The starting design was a 119-residue nanobody (VHH) modelled against a chemotaxis protein from Sphingomonadaceae, possibly a single domain of it.

Target sequence: MSELDPLAAPLQAALAAELRDIRGLLERLELVLVGDAHFAANYLHELQAFDLVAQHVDEIARVLDRLSSRMTAHAAIEPVRLGAVQDGLRRALAQAG

Starting design: EVQLVESGGGVVQPGGSLRLSCAASGSIASMSVMAWYRQAPGKQRELVALIMRGGAKNSADSVKGRFTISRVNAKDTVYLQMNSLRPEDTALYYCYMGRVFDYDETEYWGQGTLVTVSS

Predicted starting complex, target first:
């Protein structure tokens, strides 16, 4: 057993940074779609679903940041606000034990 | 259970301005989209302006350059600034907020505030 993998924290931080780059692409796409008057008027529900995707990406990046700061897995998922994401992560941890 | 209460409607001459307010009984920071719709007599309800949780916003082509949506999260309030008003802007204006959370969609509507533009 490796008690501490010295590469885990930097990898987790790098993954969080990648997710934030993806979040930035999502924001640019949202801006384009909202700026199209036809799309905004006819696809409001799709814009709302797009926002949920952005929320998921943000939550996952924050979990990775907490892990990279050496929080325990349970402590890292405790602040997650999206209940479906938090429940899924809790189930994964329970299955690993 | 978020309740939306519009205010600021009234009678105004062409070329005038009004500012509509929509006060929410709960936090608007969690809303995915906030919008204003209007419905004139005999017409279908139409989107006037929207603002996304992240700040991206737009107005319908018929009001572009004249109407601007904004929000102040700390006050849980969304606004519609209406300038250069025209008789065809006469309508009942509704506040709308949509929330998508954990794949659950909830929408909230106000009861409307009447705007009349007449000489």

All structures and binding effects described here were computed, not measured. Residues are numbered sequentially along each chain, not by an antibody scheme.

The nanobody sat across a mostly helical surface. In CDR1, Ser32 and Val33 lay against target Leu44, Gln48 and Asp51. CDR2 covered the area around target Val34, and its Arg53 formed a salt bridge with target Asp51. CDR3 stretched from target Leu44 and His45, past Leu52 and His56, to the target loop running from Arg81 into Ala84. The binder's framework contributed Leu47, which rested on target Ala40 and Ala41.

## Trial 1: p.Tyr96Asp

Binder Tyr96, in CDR3, lay against target Leu44 and hydrogen-bonded to target Gln48. With aspartate in its place, the nanobody was predicted to bind far more weakly, and the starting design remained the current lead. The variant could not be placed reliably on the target, so its contacts are unknown. A short, charged side chain was probably a poor substitute for a ring that covered a leucine.

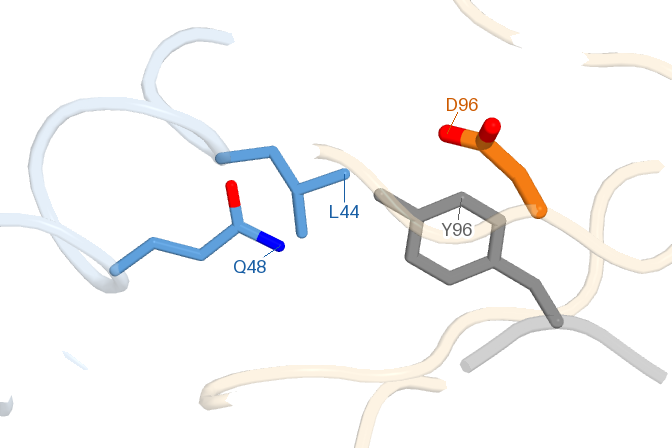
The p.Tyr96Asp change, with the old side chain in gray, the new one in orange, and target Leu44 and Gln48 in blue. Throughout, dashed lines are the polar contacts of just the one model drawn; a bond that most other predictions lack is treated as absent in the text.

## Trial 2: p.Gly98Leu

Leucine replaced Gly98, a CDR3 residue that only grazed target Gln48. Predicted affinity was lower, and the change was dropped. The leucine pressed against Gln48, which gained a hydrogen bond from binder Glu105 but lost the one from Tyr96, along with its contacts to binder Ser32 and Val33. The added bulk seems to have pushed this glutamine away from its partners.

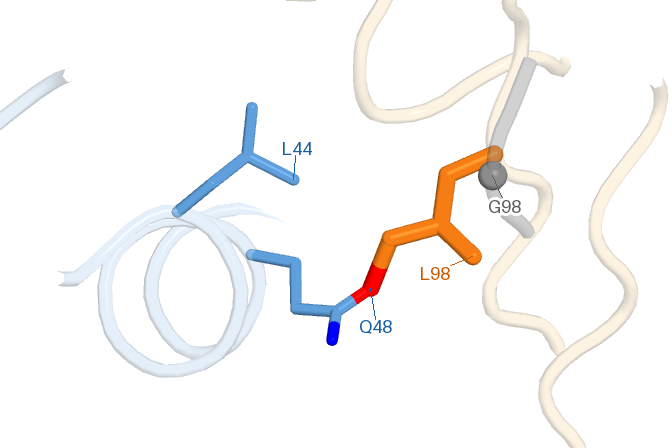
The p.Gly98Leu change beside target Leu44 and Gln48.

## Trial 3: p.Val33Ala

In CDR1, Val33 touched target Leu44 and Gln48. Trimming it to alanine was predicted to improve binding, and this variant became the current lead. Alanine still reached both residues. Binder Leu50 gained contact with target Val34 and Ala40, while binder Met52 left Val34. The smaller side chain may have let the neighbouring surfaces settle together more comfortably.

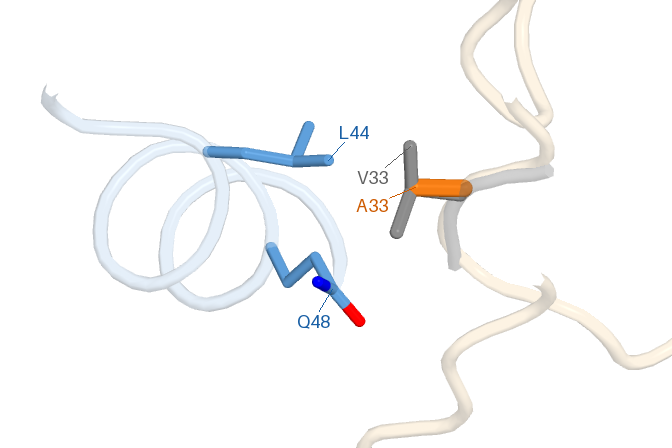
The p.Val33Ala change with target Leu44 and Gln48.

## Trial 4: p.Glu105Asn

Glu105 of CDR3, which touched and hydrogen-bonded to target His45, became the shorter, neutral asparagine. Predicted affinity was about the same, and the change was not kept. Asn105 had no lasting target contact. Binder Asp102 also stopped resting against target Ala84, and binder Tyr103 left target His56. The glutamate's hydrogen bond was apparently worth little, perhaps because water could replace it.

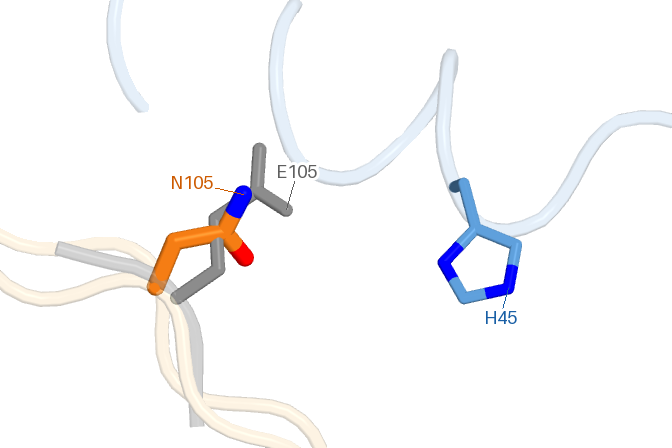
The p.Glu105Asn change near target His45.

## Trial 5: p.Asp102Leu

Asp102 in CDR3 lay against target Gly83 and Ala84 and hydrogen-bonded to their backbone. Leucine here was predicted to impair binding and was not adopted. It touched Ala84 without those bonds, and binder Tyr103 lost contact with target His56. Target Gly83 and Ala84 begin a helix, where exposed backbone NH groups commonly welcome a carboxylate. A hydrocarbon side chain probably left them without a partner.

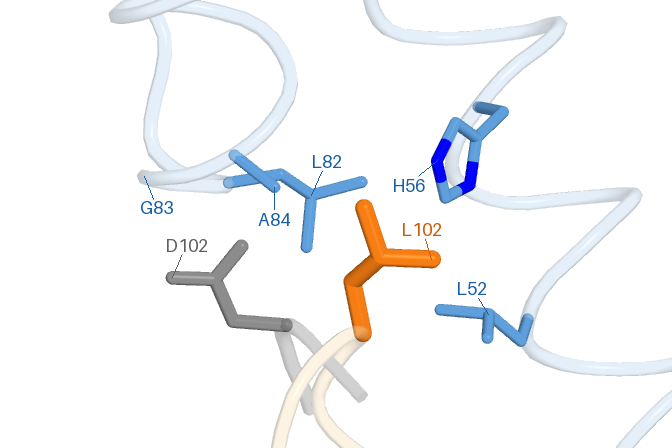
The p.Asp102Leu change among target Leu52, His56, Leu82, Gly83 and Ala84.

## Trial 6: p.Leu50Ser

Serine replaced Leu50 of CDR2, which covered a nonpolar patch formed by target Val34, Ala40 and Leu44. The variant was predicted to bind about as tightly as the current lead, which stayed in place. Ser50 reached only Leu44. Binder Asn58 lost its backbone hydrogen bonds to target Val34 and Gly35, and binder Arg53 left target Gln55. New contacts from binder Met52 to Val34 and from Asn58 to Ala40 may have compensated.

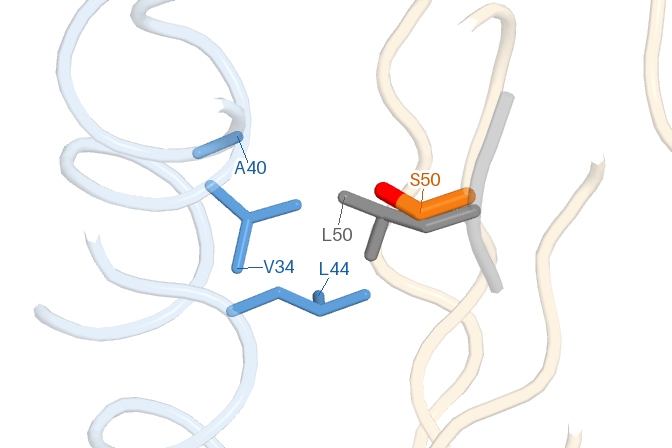
The p.Leu50Ser change with target Val34, Ala40 and Leu44.

## Trial 7: p.Gly98Tyr

This change put an aromatic ring at binder Gly98, which had scarcely met target Gln48. The design was predicted to bind more weakly and was set aside. Tyr98 contacted target His45 and Gln48, binder Phe101 gained contact with target Arg81, and the backbone of binder Asp102 bonded to target Gln55. However, binder Ser32 and Ala33 lost Gln48, and binder Leu50 lost target Val34. Disturbing the existing fit probably cost more than the additions returned.

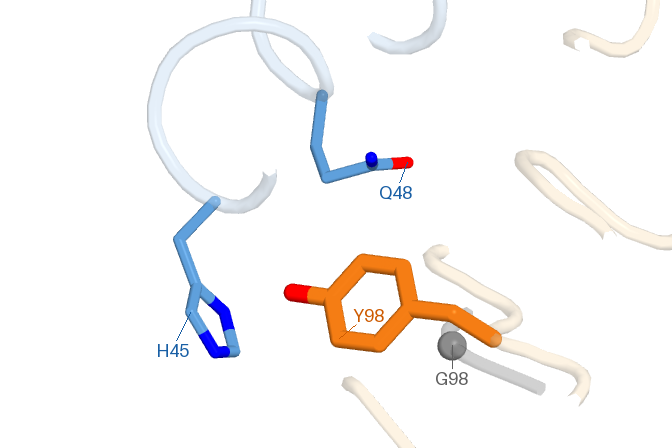
The p.Gly98Tyr change beside target His45 and Gln48.

## Trial 8: p.Arg99Ser

Arg99 in CDR3 made only glancing contact with target Gln48. Exchanging it for serine left predicted affinity essentially unchanged, so arginine stayed. Serine was just as marginal to the interface, although binder Leu50 lost contact with target Ala40. Neither the length nor the positive charge of the arginine appeared important.

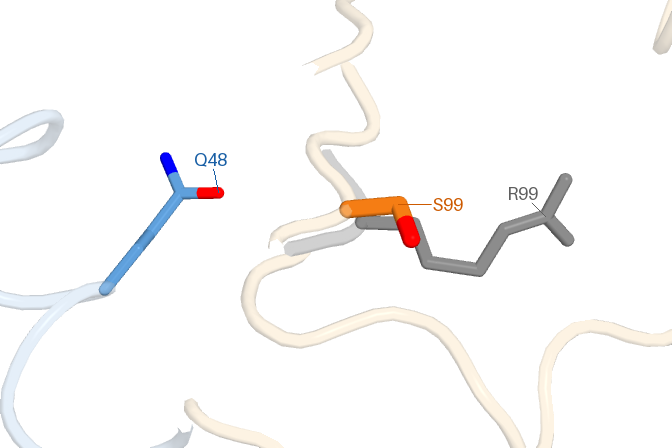
The p.Arg99Ser change near target Gln48.

## Trial 9: p.Glu105Thr

Threonine took the place of binder Glu105, the hydrogen-bond partner of target His45. It was predicted to make little difference to binding and was not carried forward. Thr105 still touched His45, and binder Glu107 took over the hydrogen bond. Binder Tyr37 and Met52 gained contact with target Leu44 and Val34, respectively, while binder Arg53 left target Gln55. These shifts seem to have balanced out, again suggesting that the glutamate was dispensable.

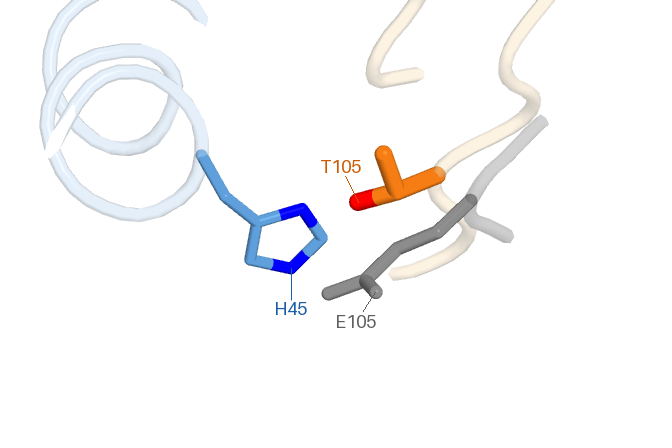
The p.Glu105Thr change with target His45.

## Trial 10: p.Ser32Leu

Ser32 of CDR1 sat against target Gln48 and Asp51 and hydrogen-bonded to the aspartate. Leucine at this position was predicted to impair binding severely, and serine was retained. Leu32 touched both residues but could not form the bond, and binder Val100 lost contact with Gln48. The likely penalty came from crowding a charged group with a bulky nonpolar side chain while removing its polar partner.

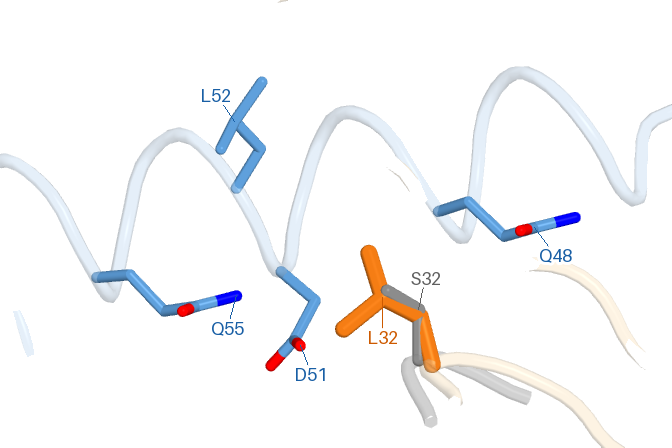
The p.Ser32Leu change among target Gln48, Asp51, Leu52 and Gln55.

## Trial 11: p.Gly98Gln

Binder Gly98, just within reach of target Gln48, was changed to a flexible, polar glutamine. Predicted affinity was lower than for the current lead, which kept its glycine. Gln98 touched and hydrogen-bonded to Gln48. Meanwhile, binder Ser32 lost both its contact with Gln48 and its bond to target Asp51, and binder Arg53 left target Gln55. The new bond apparently came at the expense of more useful interactions.

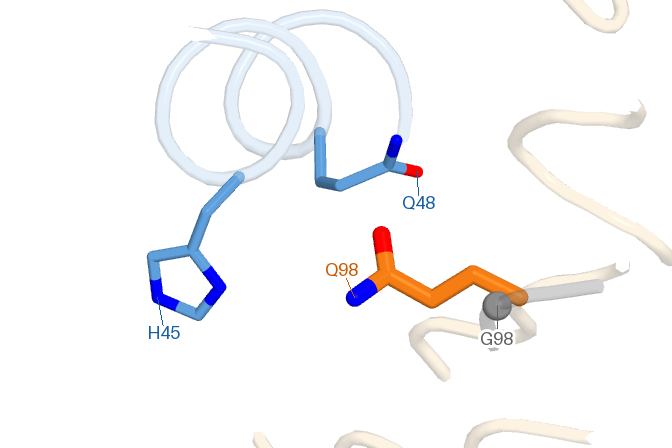
The p.Gly98Gln change with target His45 and Gln48.

## Trial 12: p.Gly98Asn

Asparagine offered a shorter amide at the spot where binder Gly98 brushed target Gln48. This variant was also predicted to bind more weakly and was discarded. Asn98 lay against Gln48 and hydrogen-bonded to it, but binder Tyr96 lost its own bond to that residue. Binder Leu50 and Arg53 parted from target Val34 and Gln55, respectively. Since polar and nonpolar side chains had both fared poorly, lack of room was the likelier problem.

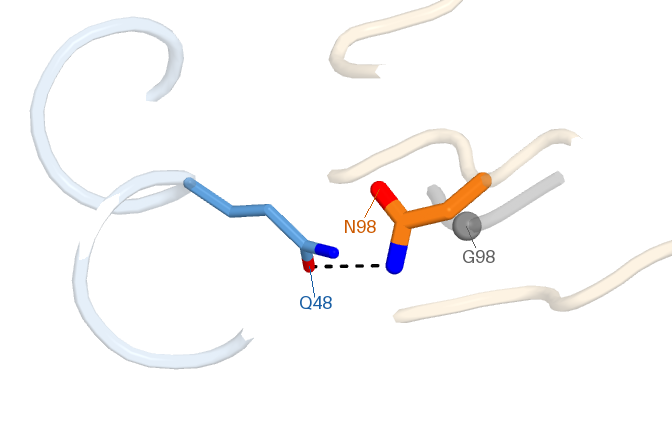
The p.Gly98Asn change beside target Gln48.

## Trial 13: p.Tyr96Val

Valine replaced binder Tyr96, which contacted target Leu44 and hydrogen-bonded to target Gln48. Predicted affinity was much lower, and the change was rejected. Val96 made no stable contact with the target, and the only gain was between binder Met52 and target Val34. Together with the aspartate result, this suggested that the position needed tyrosine's reach, which hydrophobicity alone could not supply. Neither trial separated the role of the ring from that of the hydroxyl.

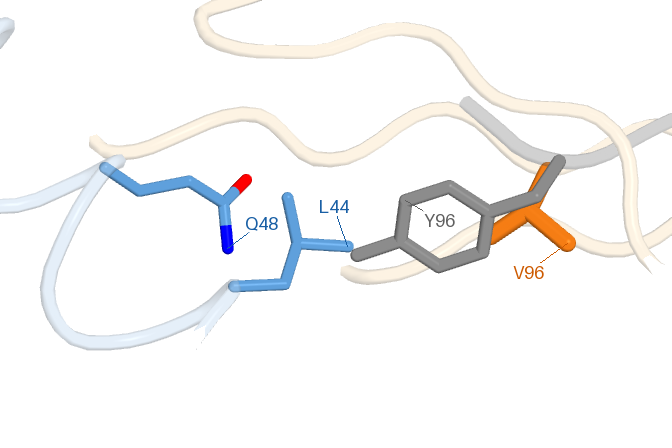
The p.Tyr96Val change with target Leu44 and Gln48.

## Trial 14: p.Glu105Tyr

Binder Glu105, still touching and hydrogen-bonded to target His45, was changed to tyrosine. The resulting design was predicted to bind more tightly and became the current lead. Tyr105 rested against His45 without a hydrogen bond, and binder Arg53 lost contact with target Gln55. A broad aromatic face may cover the histidine ring better than glutamate, asparagine or threonine could.

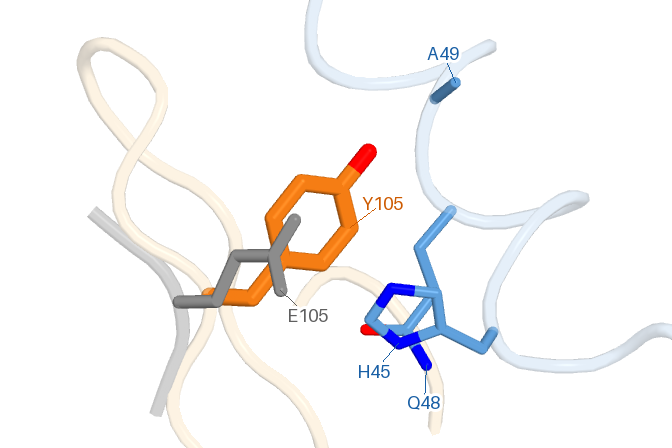
The p.Glu105Tyr change near target His45, Gln48 and Ala49.

## Trial 15: p.Ala33Ser

In the current lead, Ala33 of CDR1 touched target Gln48. Adding a hydroxyl to make serine was predicted to impair binding, so alanine stayed. Ser33 formed a hydrogen bond to target Asp51, while neighbouring binder Ser32 lost its own bond to Asp51 and its contacts with that residue and Gln48. The serines appeared to compete for the aspartate, with a poorer fit as the result.

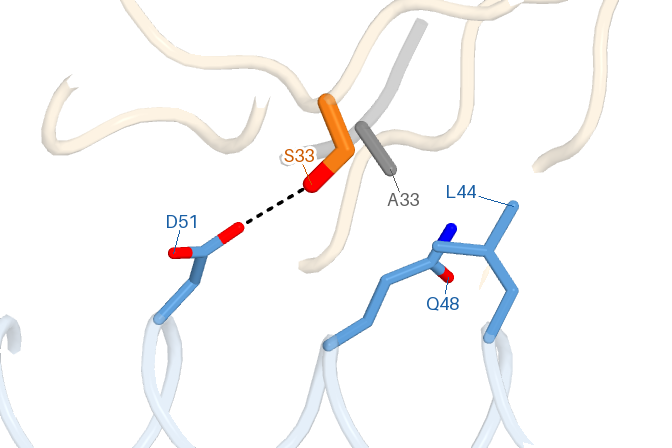
The p.Ala33Ser change with target Leu44, Gln48 and Asp51.

## Trial 16: p.Gly98Val

A compact, branched valine replaced binder Gly98 at the edge of target Gln48. The nanobody was predicted to bind more weakly, and the current lead stood. Val98 and binder Tyr105 both came into contact with Gln48, but binder Ser32, Ala33 and Met52 lost it. As with the other replacements here, a side chain probably crowded the glutamine, although the loss of glycine's backbone freedom could also have mattered.

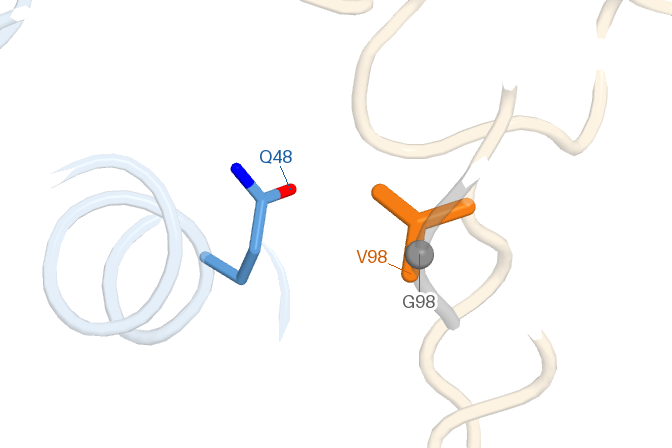
The p.Gly98Val change beside target Gln48.

## Trial 17: p.Gly54Ser

Gly54 in CDR2 had no persistent contact with the target. With serine there, predicted affinity was higher, and the change joined the current lead. Ser54 hydrogen-bonded to target Glu30, and the other contacts were unchanged. The small hydroxyl likely helped because it reached an available carboxylate without displacing another binder residue.

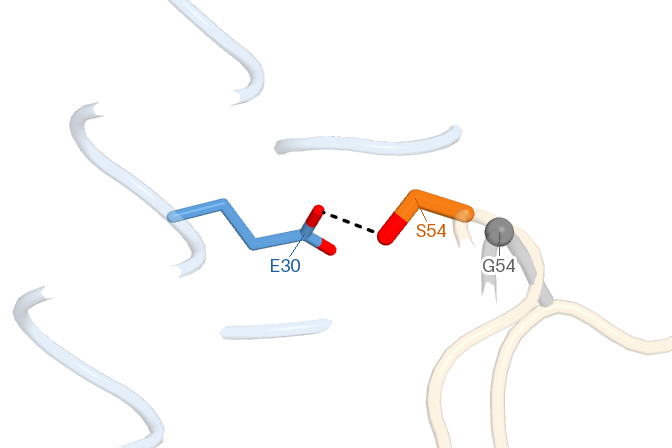
The p.Gly54Ser change with target Glu30.

## Trial 18: p.Met34Val

Binder Met34, a CDR1 residue with no regular target contact, was replaced by valine. Predicted binding hardly moved, and methionine was kept. The valine did not engage the target either, and nothing shifted elsewhere in the interface. Exchanging one nonpolar side chain for another here presumably left the binding surface intact.

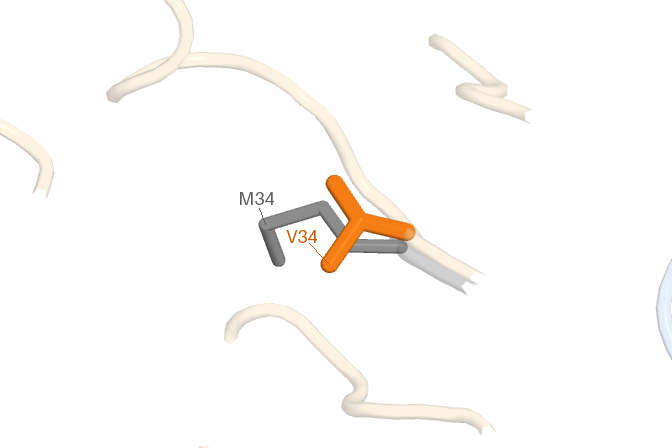
The p.Met34Val change, with no target residue near enough to be drawn.

## Trial 19: p.Asp102Glu

Binder Asp102 now touched target Leu82 and still hydrogen-bonded to the backbone of target Gly83 and Ala84. Lengthening it to glutamate gave about the same predicted affinity, so aspartate remained. Glu102 reproduced all of these interactions. Set beside the leucine result, this suggested that the carboxylate mattered more than the exact length of the side chain.

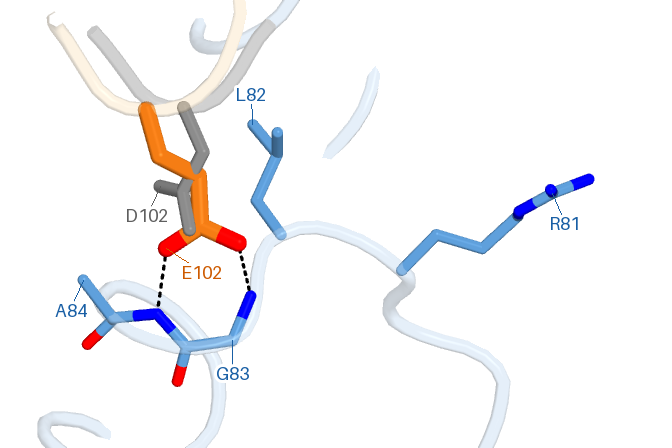
The p.Asp102Glu change among target Arg81, Leu82, Gly83 and Ala84.

## The final design

The best design was p.Val33Ala/p.Gly54Ser/p.Glu105Tyr. It was predicted to bind far more tightly than the starting nanobody, and its interface was modelled with confidence.

Final sequence: EVQLVESGGGVVQPGGSLRLSCAASGSIASMSAMAWYRQAPGKQRELVALIMRSGAKNSADSVKGRFTISRVNAKDTVYLQMNSLRPEDTALYYCYMGRVFDYDYTEYWGQGTLVTVSS

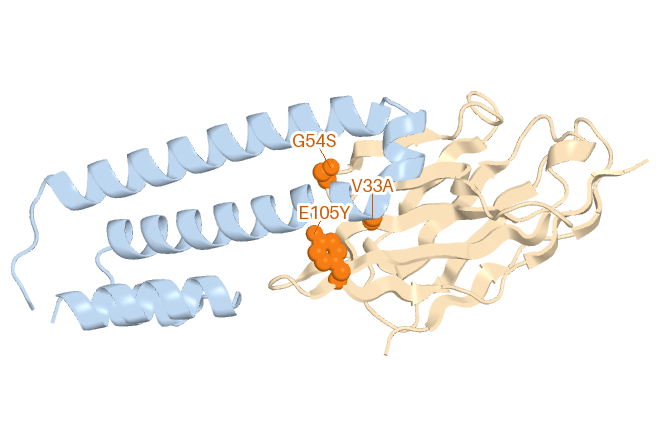
The whole final complex, with the target in pale blue, the binder in pale orange and the side chains that differ from the start as orange spheres.

## What the target wants from a binder

The predictions favored preserving the close fit around target Leu44, Gln48 and Asp51. On the binder, that meant Tyr96 to reach the leucine and bond to the glutamine, Ser32 to offer a small hydroxyl to the aspartate, and a small nonpolar alanine at position 33. Binder position 98 was best left as glycine, since leucine, tyrosine, glutamine, asparagine and valine all lowered predicted affinity despite making contacts of their own.

Farther out, the predictions favored a carboxylate at binder position 102 for the backbone of target Gly83 and Ala84, tyrosine at 105 against target His45, and serine at 54 for target Glu30. Binder positions 34, 50 and 99 each tolerated the one substitution tried. Binder Arg53 kept its salt bridge to target Asp51, and binder Met52, Asn58, Val100, Phe101 and Tyr103 remained in the interface, but none of these was varied, so their preferences are untested.

The changes most worth avoiding, judged by predicted binding, were short side chains at binder position 96 and nonpolar bulk at 32. More generally, a new contact or hydrogen bond was disfavored when it took target Gln48 or Asp51 away from the binder residues already holding them.